User: The target is the type II toxin-antitoxin system HicB family antitoxin from Streptomyces.

Target sequence: MNTNTDWAFRVFEPHGSEGWRPYGDPDRWVGSITAADTEEGARHAIGRIVADLMTEWERTGLHHAMHVRVFLWHDEEGDTTDADFVVEVRPRSDFDTA

Starting nanobody: QVQLQESGGGLVQPGGSLRLSCAASGSTFSIMDLGWYRQDPGKGRELVALINPSGIIMYAGSVKGRFTISRDNAKNTVYLEMSSLKPEDTAVYYCNAEYIDPGGELQDFWGQGTQVTVSS

This is the structural model for those sequences.
């Protein structure tokens, strides 16, 4: 049986030397995306979240790469240690040397 | 055709470390989504980690902070660095590569698998 689930998510950014805090407006970069209750559905949900982040960074003029982590939970948000998936988007800091 | 060959598996004590490698043949490596999956006997394969061509990484929550995926496009190789290993990490680990060909079809490739056993 093919079923959907809500993939709950929250986006975090670096805070302090080794900590993490909710990214940006805490009511904006949190929510859920309904998709298939499968790994493929989770990947679809992540794709939409990352696309929205990239669009926001373009719209606000952020020309440097941002560093965030997206935590994803099956059904409802829990502790970050209980996340089903964690996506890391890292800054592209390499410069061409040639 | 892409062929994938895993290496680096073995027997390790709890808390130990291993590095898995997966060498790919072919010229399409740099455009592939690359990943590691694992399978317990009698169950389906589950995602461990993925890395796309842009370097965006996805981990299963159960391995976050303990495992690190990376890719080296010059060597056509994807790696899984595993640390703080637990008995529940015992599984056959499979390398996976995917891309959409020019005709719009998903191309999906799997290695033969490498056994990782975490036991005291």
């Amino acid at each position: 049986m093919n079923t959907n689930t809500d993939w709950a998510f929250r986006v975090f950014e670096p805070h302090g030397s080794e900590g993490w805090r909710p990214y940006g407006d805490p009511d904006r970069w949190v929510g859920s995306i309904t998709a298939a209750d499968t790994e493929e559905g989770a990947r679809h949900a992540i794709g939409r979240i990352v696309a929205d982040l990239m669009t926001e960074w373009e719209r606000t003029g952020l020309h440097h790469a941002m560093h965030v982590r997206v935590f994803l939970w099956h059904d409802e948000e829990g502790d970050t240690t209980d996340a089903d998936f964690v996506v890391e988007v890292r800054p592209r800091s390499d410069f061409d040397t040639a | 055709q892409v062929q994938l060959q895993e290496s680096g598996g073995g027997l390790v004590q709890p808390g130990g470390s291993l590095r898995l490698s997966c060498a790919a043949s072919g010229s399409t490596f740099s455009i592939m989504d690359l990943g590691w999956y694992r399978q317990d006997p009698g169950k389906g394969r589950e995602l461990v980690a993925l890395i796309n061509p842009s370097g965006i990484i996805m981990y299963a929550g159960s391995v976050k902070g303990r495992f690190t995926i990376s890719r080296d496009n010059a060597k056509n190789t994807v790696y899984l660095e595993m640390s703080s290993l637990k008995p529940e990490d015992t599984a056959v680990y499979y390398c996976n590569a995917e891309y959409i060909d020019p005709g719009g079809e998903l191309q999906d490739f799997w290695g033969q698998g490498t056994q990782v056993t975490v036991s005291s």

Model: Every structure and change in binding described here is predicted, not measured.

User: With sequential numbering, binder Leu50 in CDR2 rests against target Arg43, and binder Tyr59 shares a backbone hydrogen bond with target Val86. Does p.Leu50Tyr/p.Tyr59His help or hurt?

Model: It is predicted to hurt badly. No reliable binding pose emerges, and neither edit can be blamed alone. The starting nanobody remains the working design.

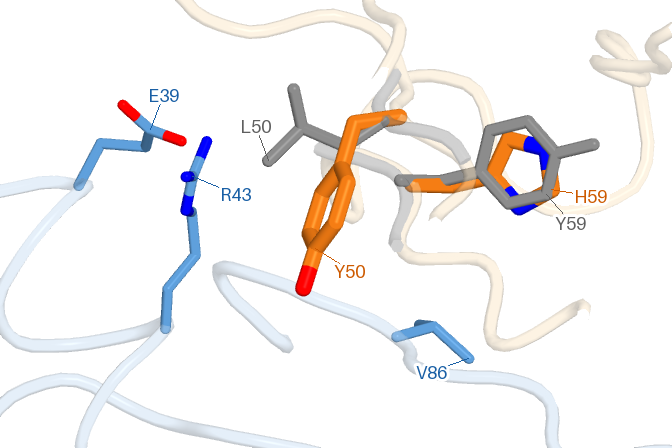
Edits p.Leu50Tyr/p.Tyr59His, with old side chains gray, new ones orange, and target Glu39, Arg43 and Val86 blue. Only one of the repeated predictions is pictured each time, with dashes for its possible hydrogen bonds; the description keeps to bonds found in a majority of the models.

User: Binder Ser54 in CDR2 and Gly104 in CDR3 lack steady target contacts. Is p.Ser54Asp/p.Gly104Ser deleterious to binding?

Model: No, it is predicted to be advantageous, and this mutant becomes the working design. Asp54 forms a salt bridge with target Arg92, while Ser104 stays unengaged. Charge pairing may explain the gain, though the edits are not separated.

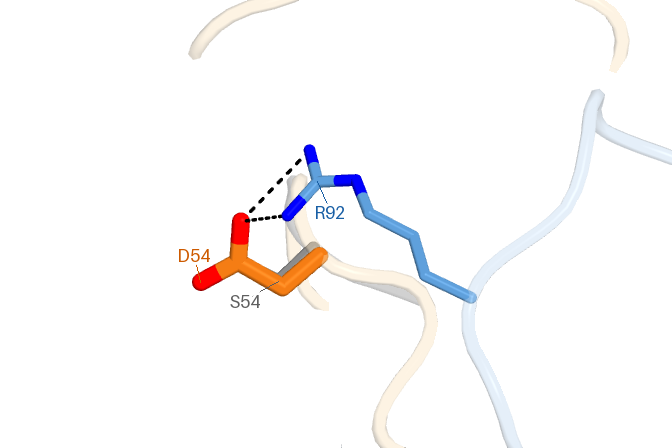
Edit p.Ser54Asp with target Arg92.

User: Binder Met32 in CDR1 has no consistent partner. Does p.Met32Phe make a better or worse binder?

Model: Neither; predicted binding stays comparable. Phenylalanine also finds no partner, which probably explains the indifference. Met32 stays.

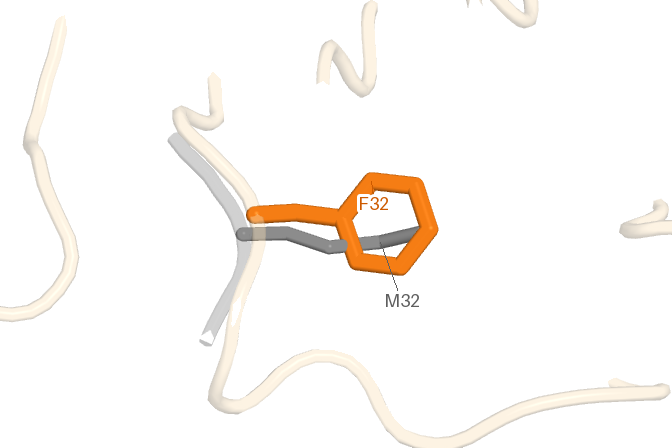
Edit p.Met32Phe, with no target residue near enough to draw.

User: Binder Asp54 pairs with target Arg92, and binder Ile57 in CDR2 bonds backbone to backbone with target Glu88. Should I prioritize p.Asp54Thr/p.Ile57Phe?

Model: No, deprioritize it; predicted binding falls sharply. The mutant cannot be placed confidently. Losing the charge or adding a bulky ring could each contribute.

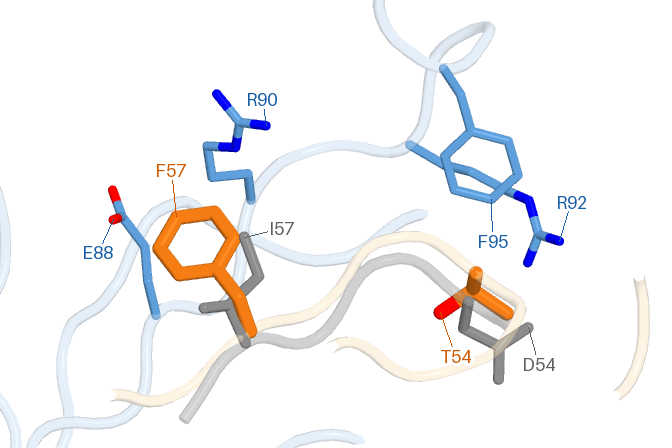
Edits p.Asp54Thr/p.Ile57Phe overlaid on the earlier pose, with target Glu88, Arg90 and Arg92.

User: Near that Asp54 bridge, binder Ile56 lies against target Val89. Does p.Asp54Ser/p.Ile56Phe weaken or strengthen the association?

Model: It greatly weakens the modelled association, leaving no dependable pose. Serine gives up the charge, and phenylalanine may fit less well than isoleucine, but their shares are unknown.

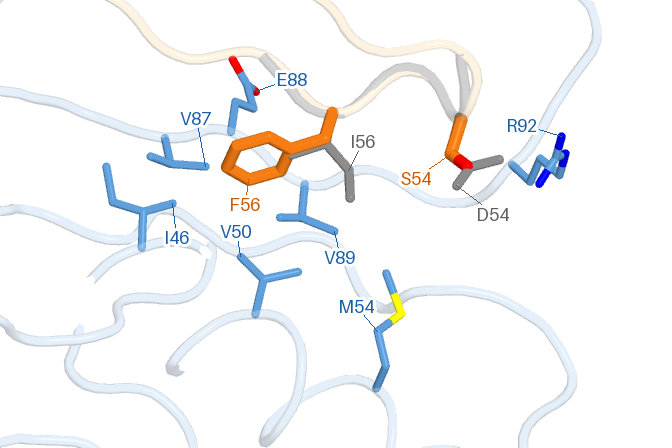
Edits p.Asp54Ser/p.Ile56Phe overlaid on the earlier pose, with target Val50, Val87, Val89 and Arg92.

User: Binder Ile57 holds target Glu88 through the backbone. So if I introduce p.Ile57Lys, does binding go down?

Model: No, it is predicted to hold steady. Lys57 sits near the like charge of target Arg90 but keeps the backbone bond, which may be why it is tolerated. The working design keeps Ile57.

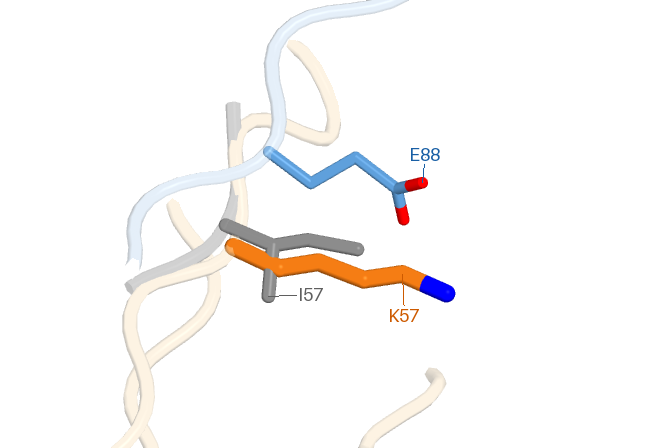
Edit p.Ile57Lys with target Glu88.

User: Binder Tyr59 has its backbone bond to target Val86. Does p.Tyr59Asp help or hurt?

Model: It hurts severely in the prediction, and no trustworthy pose remains. Aspartate could make the same backbone bond, so the side chain seems to matter too, perhaps by supporting the local structure.

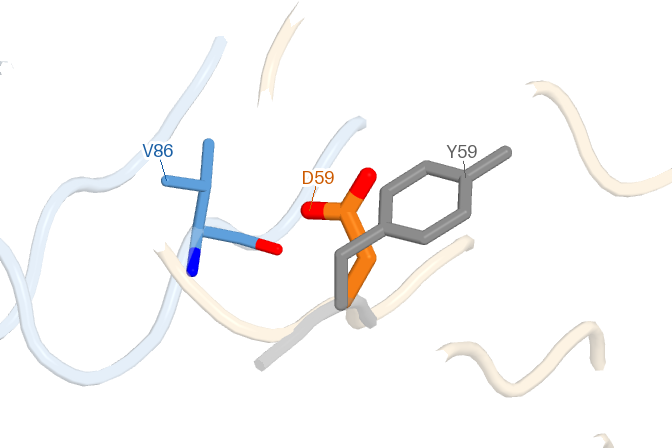
Edit p.Tyr59Asp with target Val86.

User: Binder Asp54 bridges to target Arg92, and binder Ile56 touches target Val89. Is p.Asp54Glu/p.Ile56Leu deleterious?

Model: Yes, it is computed to be deleterious. Glu54 touches target Arg92 without a salt bridge, and Leu56 shifts to target Val50 and Val87. Charge and hydrophobicity are preserved, so shape probably matters at one or both positions.

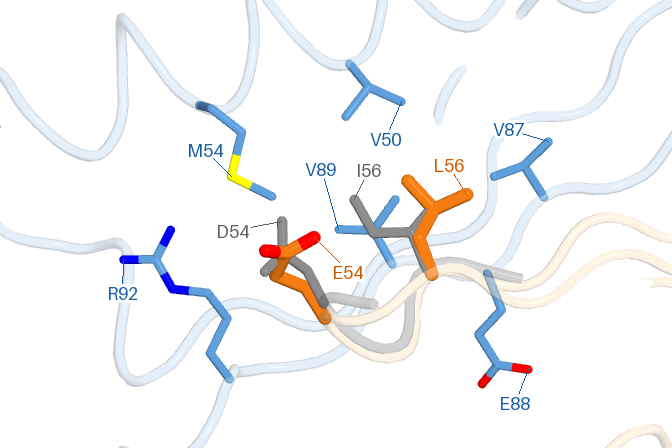
Edits p.Asp54Glu/p.Ile56Leu with target Val50, Val87, Val89 and Arg92.

User: Binder Gly55 in CDR2 only grazes target Glu88. Does p.Gly55Phe give a better or worse binder?

Model: A better binder, by prediction, so Phe55 joins the working design. It too only grazes target Glu88, and the contacts do not explain the gain.

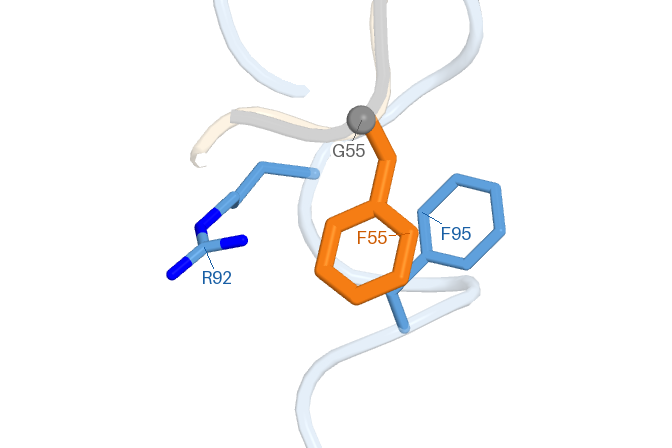
Edit p.Gly55Phe with target Arg92 and Phe95.

User: Binder Ile56 leans on target Val89, and binder Tyr59 bonds to target Val86. Should I prioritize p.Ile56Phe/p.Tyr59Phe?

Model: No; expected binding falls steeply. Phe56 contacts target Val87 and Val89, and Phe59 keeps the backbone bond, so the contacts reveal no clear cause. Extra bulk at 56 or the missing hydroxyl at 59 could be responsible.

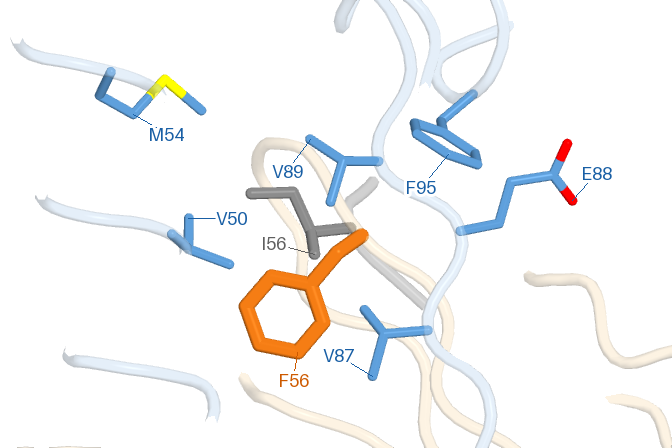
Edit p.Ile56Phe with target Val50, Val87 and Val89.

User: Binder Phe55 just brushes target Glu88. Does p.Phe55Pro weaken or strengthen the association?

Model: It is predicted to weaken it greatly. Pro55 meets target Arg92 and binder Ile56 gains target Val50, yet those added contacts bring no net benefit. Proline's constrained backbone may distort the CDR2 turn.

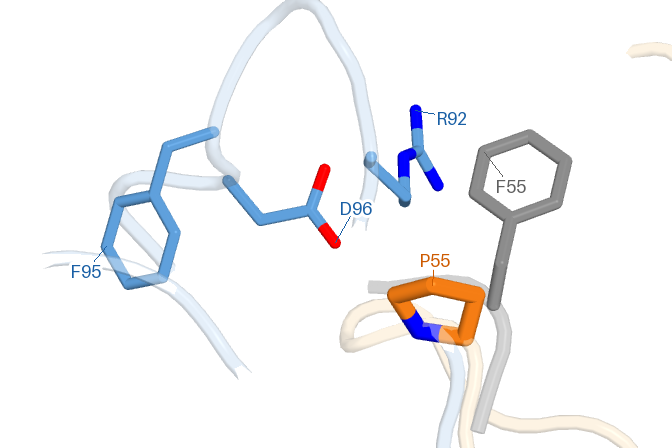
Edit p.Phe55Pro with target Arg92, Phe95 and Asp96.

User: Binder Asp54 now only skims target Arg92, while binder Ile56 still meets target Val89. If I introduce p.Asp54Glu/p.Ile56Ala, does binding go down?

Model: Yes, predicted binding drops a long way, with no convincing pose. Alanine may be too small to cover the target's hydrophobic patch, although Glu54 could also contribute.

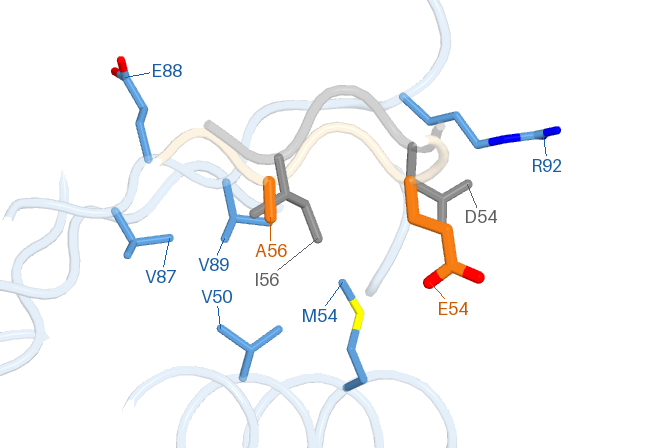
Edits p.Asp54Glu/p.Ile56Ala with target Val50, Val87, Val89 and Arg92.

User: Binder Phe55 hardly reaches target Glu88, whose backbone bonds to binder Ile57. Does p.Phe55Tyr/p.Ile57Glu help or hurt?

Model: It helps predicted binding, and both edits enter the working design. Tyr55 rests against target Arg92. Glu57 keeps the backbone bond, presses against target Glu88 and Arg90, and forms a salt bridge with Arg90. An aromatic ring and an acid plausibly suit these arginines, though neither edit is isolated here.

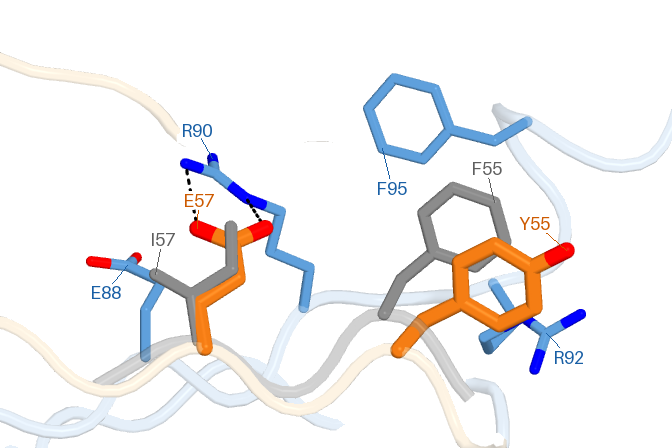
Edits p.Phe55Tyr/p.Ile57Glu with target Glu88, Arg90 and Arg92.

User: Binder Asp33 in CDR1 forms a salt bridge with target Arg43, and binder Tyr59 bonds to target Val86. Is p.Asp33Asn/p.Tyr59Phe deleterious?

Model: Yes, strongly so in the prediction. Asn33 loses steady contact, and Phe59 scarcely reaches target Val86. Binder Glu57 loses its packing, although binder Asp54 regains its bridge to target Arg92. Neutralizing position 33 is a plausible cause, but Phe59 also appears in an earlier poor mutant.

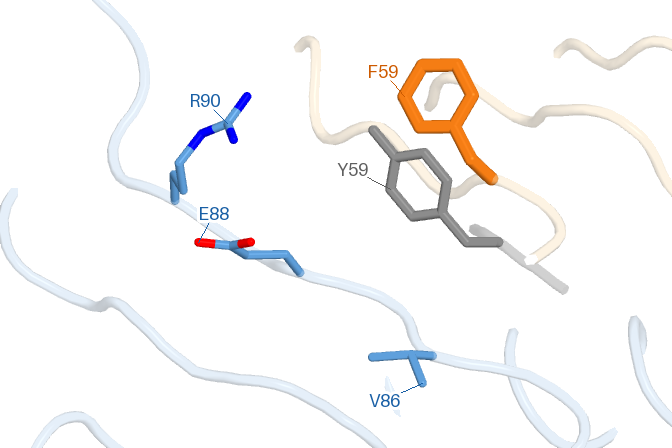
Edit p.Tyr59Phe with target Val86, Glu88 and Arg90.

User: Binder Glu57 engages target Glu88 and Arg90. Does p.Glu57Asp make a better or worse binder?

Model: A far worse binder, as modelled. Asp57 keeps the backbone bond but loses the packing and the bridge to target Arg90, and a restored bridge from binder Asp54 to target Arg92 does not compensate. Aspartate, one carbon shorter, probably brings a charge into the interface without reaching its partner.

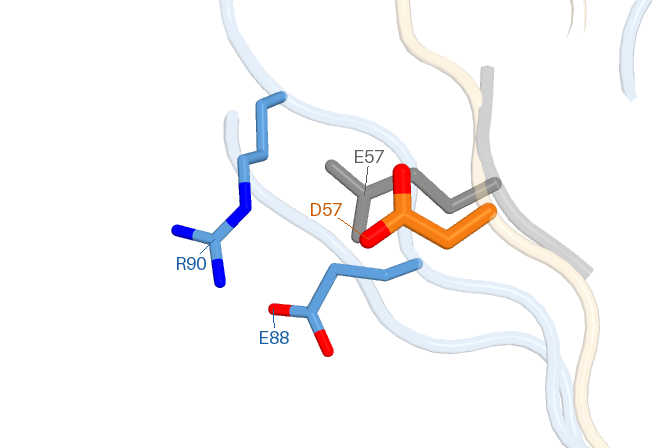
Edit p.Glu57Asp with target Glu88 and Arg90.

User: Binder Asp54 lightly touches target Arg92, and binder Tyr59 retains its bond to target Val86. Should I prioritize p.Asp54Gln/p.Tyr59Arg?

Model: No, deprioritize it; predicted binding falls. Gln54 still only grazes target Arg92. Arg59 keeps the backbone bond and bridges to target Glu88, but lies near target Arg69. Binder Ile56 gains contact with target Val89, while binder Glu57 loses its packing. Repulsion between the arginines and the lost packing may outweigh the gains, though Gln54 cannot be excluded.

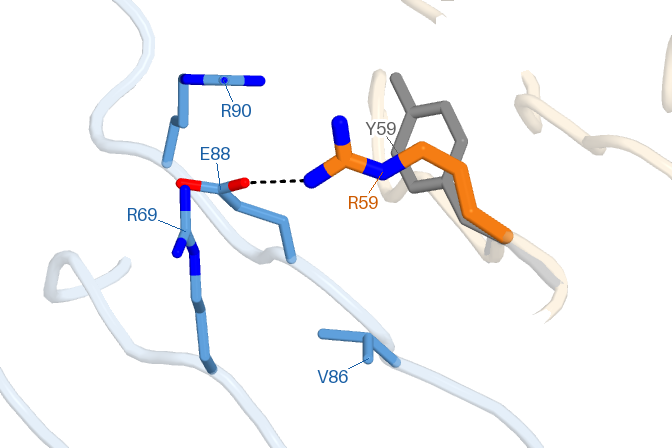
Edit p.Tyr59Arg with target Arg69, Val86, Glu88 and Arg90.

User: Which design is best overall?

Model: The working design, carrying p.Ser54Asp/p.Gly55Tyr/p.Ile57Glu/p.Gly104Ser. It is predicted to bind far better than the start, with a confidently modelled interface.

Final sequence: QVQLQESGGGLVQPGGSLRLSCAASGSTFSIMDLGWYRQDPGKGRELVALINPDYIEMYAGSVKGRFTISRDNAKNTVYLEMSSLKPEDTAVYYCNAEYIDPGSELQDFWGQGTQVTVSS

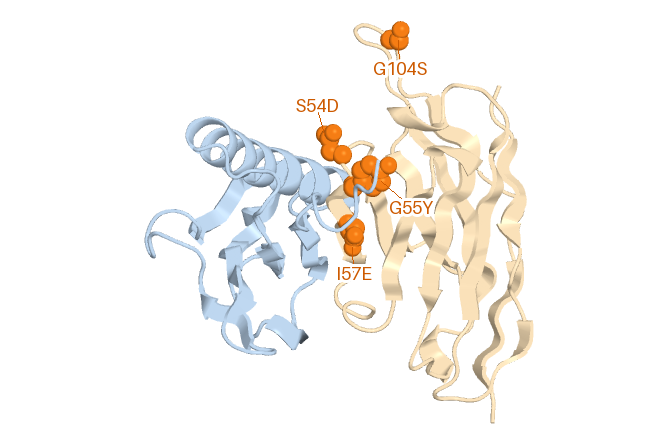
The final complex, with target pale blue, binder pale orange and side chains changed from the start as orange spheres.

User: What does this target want from a binder?

Model: The predictions favor backbone pairing along a target strand, with binder Glu57, Tyr59 and Gly61 bonding to target Glu88, Val86 and Asp84. Binder Leu47 and Met58 supply hydrophobic contact around target Phe85. On the neighboring helix, target Arg43 pairs with the binder acids Asp33 and Glu98 and touches binder Leu50, while target Glu39 hydrogen-bonds to binder Tyr37.

In the binder's CDR2, they favor an aromatic residue at 55 beside target Arg92, and an acid at 57 long enough to reach target Arg90. They also favor keeping binder Asp54, Ile56 and Tyr59, although the first two are replaced only in paired edits.

The clearest things to avoid in the binder are proline at 55 and aspartate at 57 or 59, each predicted to be very costly alone.